Student: The target is a DksA C4-type domain-containing protein from Pseudomonadota: MTVREHEIRERQFEFDEKRRKLRDLNDLRQHIEASLDRIASGPAGSYGDNRPVEERRETLRKSLDDIDRQISETEIAMEAARSFLEESENVRDGYDRVPVAVGKGRGRGQVEHIRIVRAQRG

The starting nanobody, numbered sequentially rather than by an antibody scheme, is: QVQLVESGGALVQPGGSLRLSCAASGFTVSSYYLRWYRQAPGKEREWVAGMLPLVDDPSYEDSVKGRFTISRDDARNTVYLQMNSLKPEDTAVYYCNVFNGPTYWGQGTQVTVSS

A model of the two together, with the target as the first chain:
Amino acid sequence: MTVREHEIRERQFEFDEKRRKLRDLNDLRQHIEASLDRIASGPAGSYGDNRPVEERRETLRKSLDDIDRQISETEIAMEAARSFLEESENVRDGYDRVPVAVGKGRGRGQVEHIRIVRAQRG
Amino acid sequence: QVQLVESGGALVQPGGSLRLSCAASGFTVSSYYLRWYRQAPGKEREWVAGMLPLVDDPSYEDSVKGRFTISRDDARNTVYLQMNSLKPEDTAVYYCNVFNGPTYWGQGTQVTVSS
Repeated sequence: MTVREHEIRERQFEFDEKRRKLRDLNDLRQHIEASLDRIASGPAGSYGDNRPVEERRETLRKSLDDIDRQISETEIAMEAARSFLEESENVRDGYDRVPVAVGKGRGRGQVEHIRIVRAQRG
Repeated sequence: QVQLVESGGALVQPGGSLRLSCAASGFTVSSYYLRWYRQAPGKEREWVAGMLPLVDDPSYEDSVKGRFTISRDDARNTVYLQMNSLKPEDTAVYYCNVFNGPTYWGQGTQVTVSS
């Protein structure tokens, strides 16, 4: 196996790992949302019945915040991994285009302008 | 070392019951999002049931609601799937899965429902 073939395999694994993590995070998020919906649909309890429900709701909301952060981080990492994989595959196939600041097709124009602005502030 | 070992799969008649176990070592099950998946021959692996970390609020795929129950025994560090009113379409390899950033899978246990 050549050095290029090892690189592609490694970048494919990294991309697949991020994609799987993102799927798992979204599944967990969906489950937490369903749990919050069940709490909202439950009977309004007597005065003493509400304290465990409020603690559970707060725990679930804090988990959603953390999961949303992890989803955003994983999306960024997955896009980076996808770009690295595409770059290696293009070199293998003899596709050697000069990179342009404006993207390769998906997200042309509007998305490229937004990214350029954010990069200057980051 | 992290390890998940499923057990309890068997051949049963329609209407029967089974309890699957997933014994964990190397981590604490209560800190993980716990899931059961199944894969029938020639089909994609599908989600069956899930249990949130630290909160006892399980969710189920529609076709198993009311028949299957996911549970956790923290003292034994084990996840269970109680399967009642089994049907031929429940025939599959059942997999235990845990997630908390890292993801781990067991090797699966075969459930066959046939008359």

Tutor: Every structure and change in binding discussed here is predicted, not measured.

Student: Should I prioritize L52T when choosing which binders to make?

Tutor: No, predicted binding falls sharply. L52, in CDR2, rests against the target's H31 and I32, and threonine leaves no reliable binding arrangement. It is probably too short and polar to cover that patch.

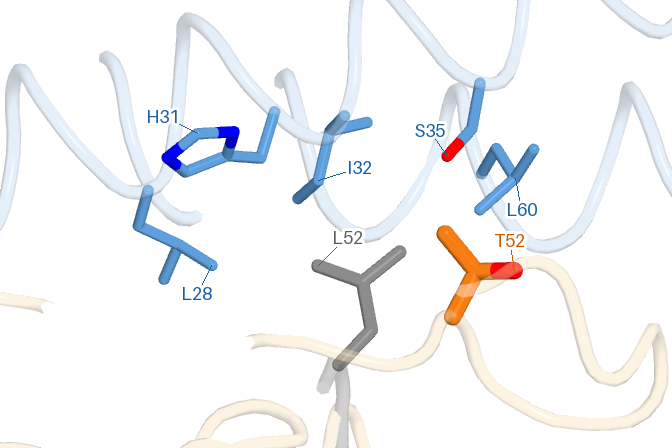
L52T is shown near target H31 and I32, with the old side chain gray, the new one orange and target residues blue. Throughout, dashed lines are the polar contacts of just the one model drawn; the text goes by what most predictions agree on, which may be fewer bonds.

Student: What happens to binding when the binder carries P102D?

Tutor: It is predicted to improve, so this becomes the running best. The binder shifts on the target, but neither proline nor aspartate at this CDR3 position makes a lasting contact, so the contacts do not explain the gain.

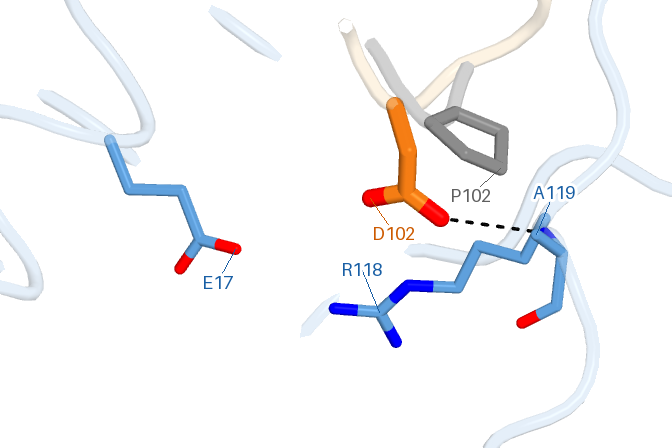
P102D is shown near target E17, R118 and A119, with the old binder laid onto the new pose.

Student: How does D57T compare with the running best in affinity?

Tutor: It falls far short in the prediction, with no dependable pose. D57, in CDR2, hydrogen-bonds to the target's S35 and forms a salt bridge with its R38. Neutral threonine cannot supply that charge pairing, which likely matters.

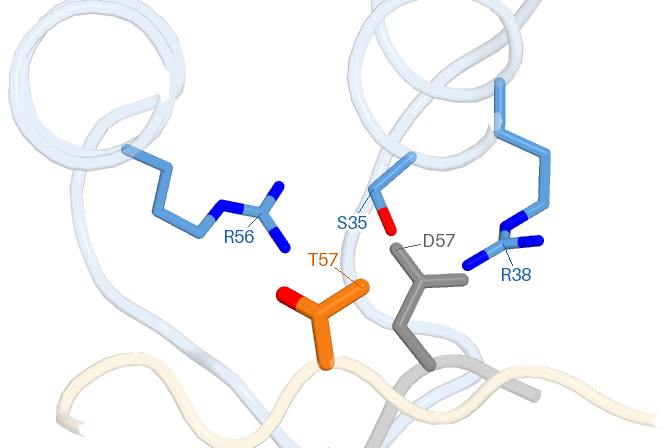
D57T is shown near target S35, R38 and R56.

Student: Judge Y33I/P58L: does binding drop?

Tutor: Yes, predicted binding drops steeply, and the placement becomes uncertain. Y33, in CDR1, lies against the target's D27, L28 and H31 and hydrogen-bonds to H31, while P58, in CDR2, bonds to its R38 through the backbone. Losing the aromatic ring or the proline's rigidity could be responsible.

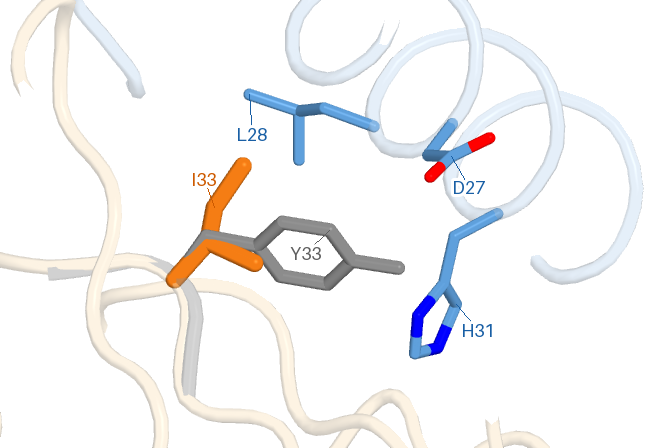
Y33I is shown near target D27, L28 and H31, with the variant laid onto the earlier pose.

Student: Is P53D worth prioritizing?

Tutor: No, expect much weaker binding, with no convincing pose. P53 only grazes the target's L28, but proline may hold CDR2 in shape, and a charge may be unwelcome beside leucine.

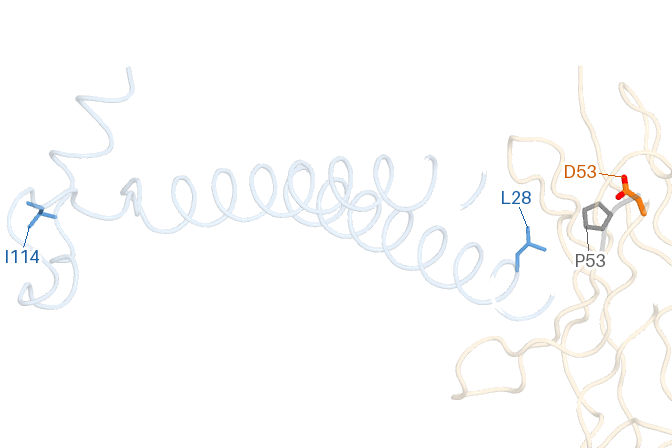
P53D is shown near target L28 and I114.

Student: What does N100F do to binding?

Tutor: Predicted binding deteriorates badly, and no clear pose emerges. N100, in CDR3, has no persistent target contact in the running best, so lost contacts cannot explain this. The bulky ring might disturb the loop.

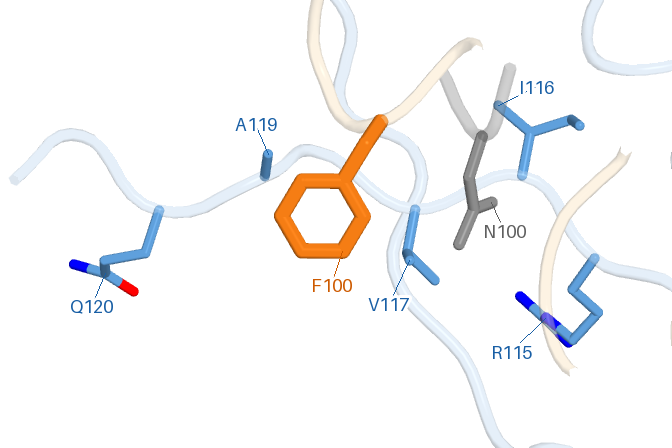
N100F is shown near target R115, I116 and V117, with the variant laid onto the earlier pose.

Student: How does L52Y measure up against the running best?

Tutor: Its predicted affinity is far lower. Tyrosine keeps contact with the target's I32 but trades H31 for L28, and the binder moves. Despite new packing elsewhere in CDR2, the hydrogen bonds from Y33 to target H31 and from D57 to target S35 disappear. Taken with threonine, this suggests the site suits leucine's size and nonpolar character.

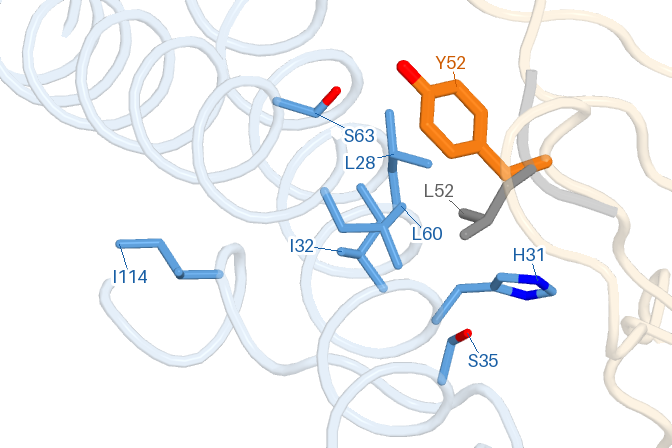
L52Y is shown near target L28, H31 and I32.

Student: Does binding drop with S59W/F99Y?

Tutor: Yes, heavily, according to the prediction. F99, in CDR3, nestles against the target's D24, L25 and L28. Tyrosine keeps L28 but turns to I67 and hydrogen-bonds to D66 and Q70. In CDR2, W59 adds a hydrogen bond to target H31, yet in the shifted pose Y33 loses H31 and the binder's R35 loses its salt bridge to target D27. Either substitution could cause this.

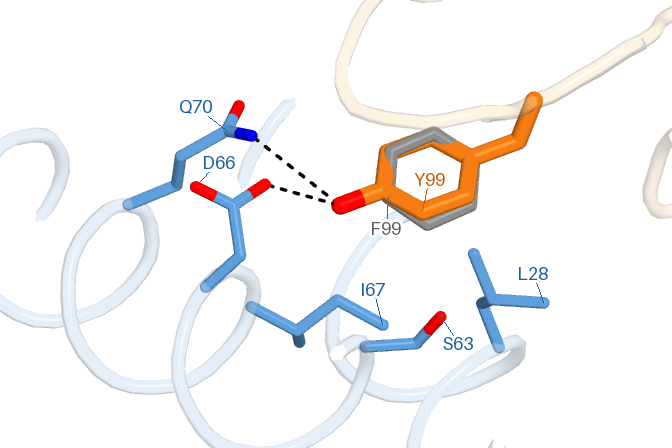
F99Y is shown near target L28, D66, I67 and Q70, with the old binder laid onto the new pose.

Student: Should F99H be a priority?

Tutor: No, computed binding falls a long way, and the binder finds no trustworthy position. Histidine is smaller and more polar than phenylalanine, so it probably covers the target's L25 and L28 poorly.

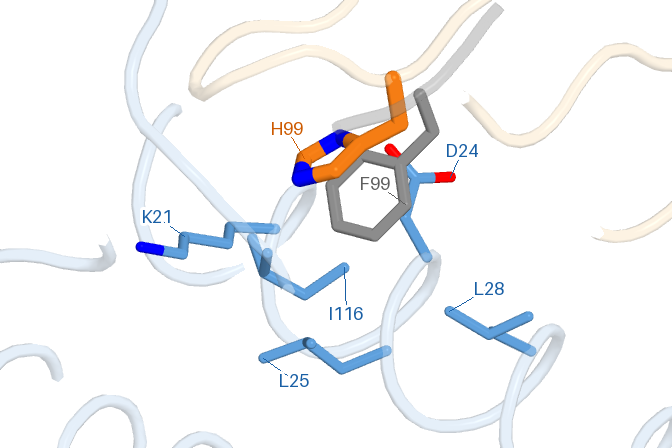
F99H is shown near target D24, L25 and L28, with the variant laid onto the earlier pose.

Student: What happens with T103N?

Tutor: Binding is expected to deteriorate greatly. Both residues hydrogen-bond from CDR3 to the target's D24. The pose shifts, with L54 gaining contact with target T59 and S59 leaving target H31, but that hardly explains so large a loss.

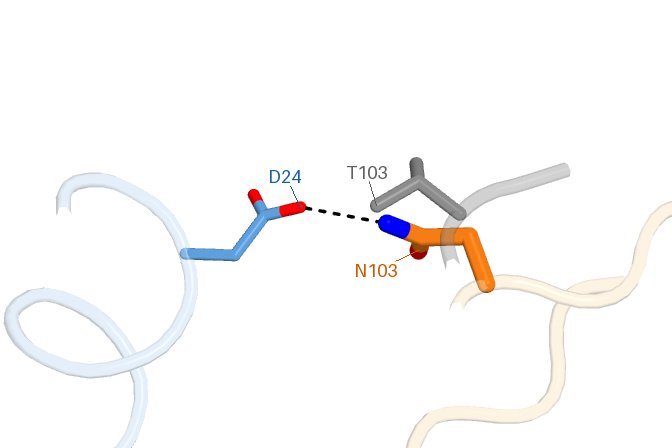
T103N is shown near target D24.

Student: How does N100V/T103G compare with the running best?

Tutor: It trails far behind in predicted affinity and lacks a credible pose. Glycine removes the hydroxyl that bonds to the target's D24 and may loosen CDR3. Valine replaces a residue with no stable contact, but could contribute too.

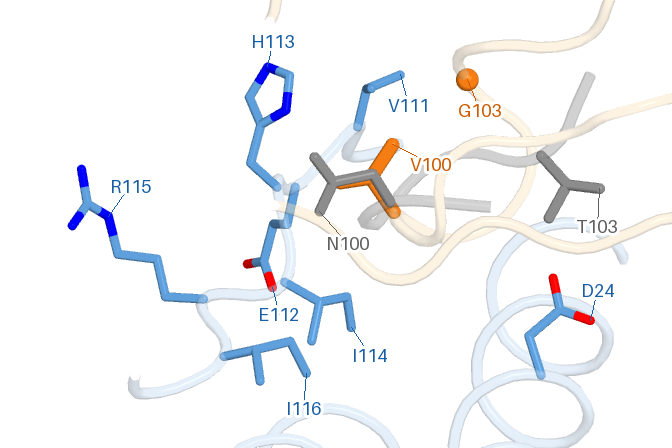
N100V/T103G is shown near target D24 and the stretch from V111 to I116.

Student: Judge D56P/N100D: does binding drop?

Tutor: Yes, the predicted drop is large. D56, in CDR2, brushes the target's R56, whereas proline brushes its Y47, and position 100 still makes no regular contact. The shifted binder even gains a hydrogen bond from S59 to target H31. Removing a negative charge near arginine may hurt, but the substitutions' effects cannot be separated.

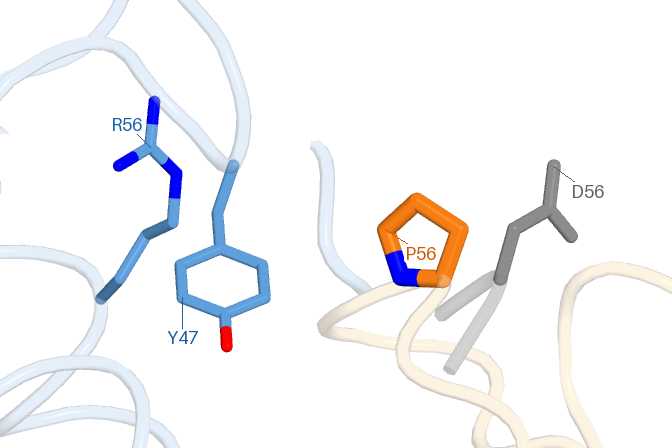
D56P is shown near target Y47 and R56.

Student: Should I prioritize Y33W/L34A?

Tutor: Yes, predicted binding rises, and this becomes the running best, with P102D retained. W33 covers the target's D27, L28 and H31 as tyrosine did, without the hydrogen bond. Position 34 has no consistent target contact before or after.

As the binder resettles, L54 meets target T59, D57 gains a salt bridge to target R56, and N100's backbone bonds to target Q70. The binder's R35 lets go of target D27, and D57's backbone bond and S59's packing with target H31 are lost. The broader ring may seat the binder better, though L34A could equally contribute.

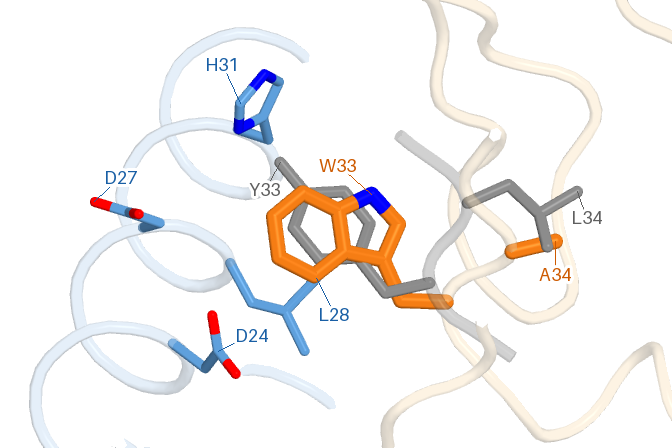
Y33W/L34A is shown near target D24, D27, L28 and H31.

Student: What happens when the binder carries R35D?

Tutor: Modelled binding deteriorates severely, leaving no well-defined pose. R35 forms a salt bridge from CDR1 to the target's D24, and aspartate probably turns attraction into repulsion.

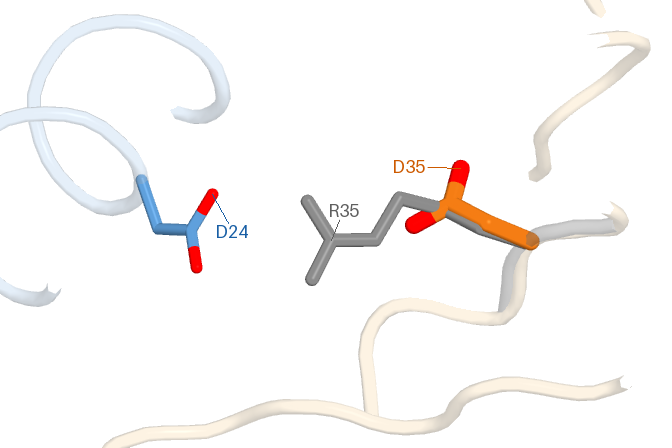
R35D is shown near target D24, with the variant laid onto the earlier pose.

Student: Where does P53R/S59T stand against the running best?

Tutor: Far below it in predicted affinity. R53 makes a salt bridge to the target's D66, and T59 only skims its H31 and R38. Meanwhile, D56's backbone bond and D57's salt bridge to target R56 vanish. As with P53D, losing proline may reshape CDR2, although S59T clouds that inference.

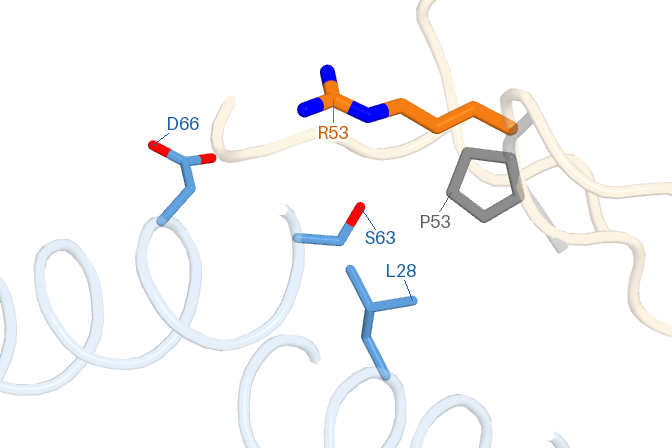
P53R is shown near target L28, S63 and D66.

Student: Does F99L/T103V make binding drop?

Tutor: Yes, by a wide margin in the prediction. F99 now spans the target's K21, D24, L25 and L28, while leucine reaches only D24. Valine loses T103's faint contact with D24. New hydrogen bonds from CDR3 to target K21 and Q70 do not compensate. Reduced hydrophobic coverage is a plausible cause, though T103V may share the blame.

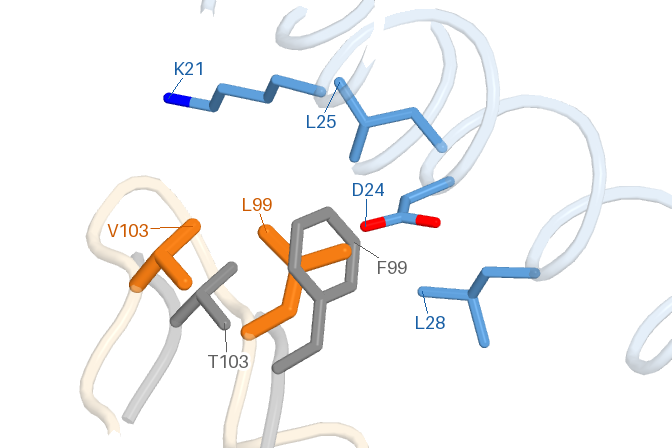
F99L/T103V is shown near target K21, D24, L25 and L28.

Student: Which design is best overall?

Tutor: The one carrying Y33W/L34A/P102D, which has a confidently modelled interface and is predicted to bind far better than the start: QVQLVESGGALVQPGGSLRLSCAASGFTVSSYWARWYRQAPGKEREWVAGMLPLVDDPSYEDSVKGRFTISRDDARNTVYLQMNSLKPEDTAVYYCNVFNGDTYWGQGTQVTVSS

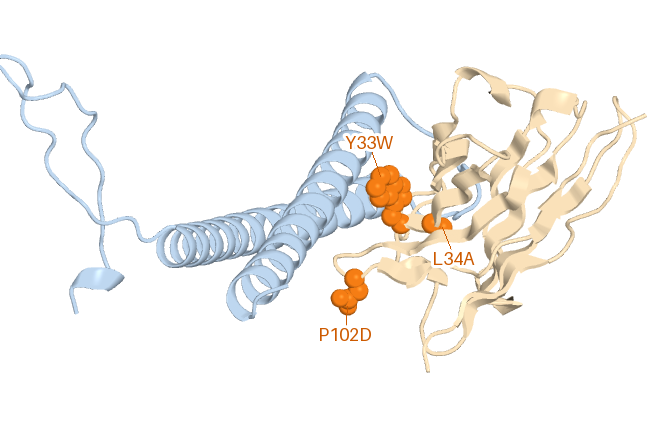
The final complex shows the target in pale blue and the binder in pale orange, with side chains that differ from the start as orange spheres.

Student: What does this target want from a binder?

Tutor: The predictions favor nonpolar coverage of its helical surface from K21 to I32, using a large aromatic at binder position 33, phenylalanine at 99 and leucine at 52. The binder's L54 and V55 extend that coverage to target T59 and L60. Complementary charges flank it, with binder R35 facing target D24, and binder D57 facing target R38 and R56.

They also favor keeping the binder's P53, N100 and T103, and including D102 and, alongside W33, A34, although direct contacts say little about why. They disfavor reversing the charge at 35, removing it at 57, and shrinking the side chains at 52 and 99 or making them more polar. A new hydrogen bond or salt bridge is no assurance of better predicted binding when established contacts are lost with it.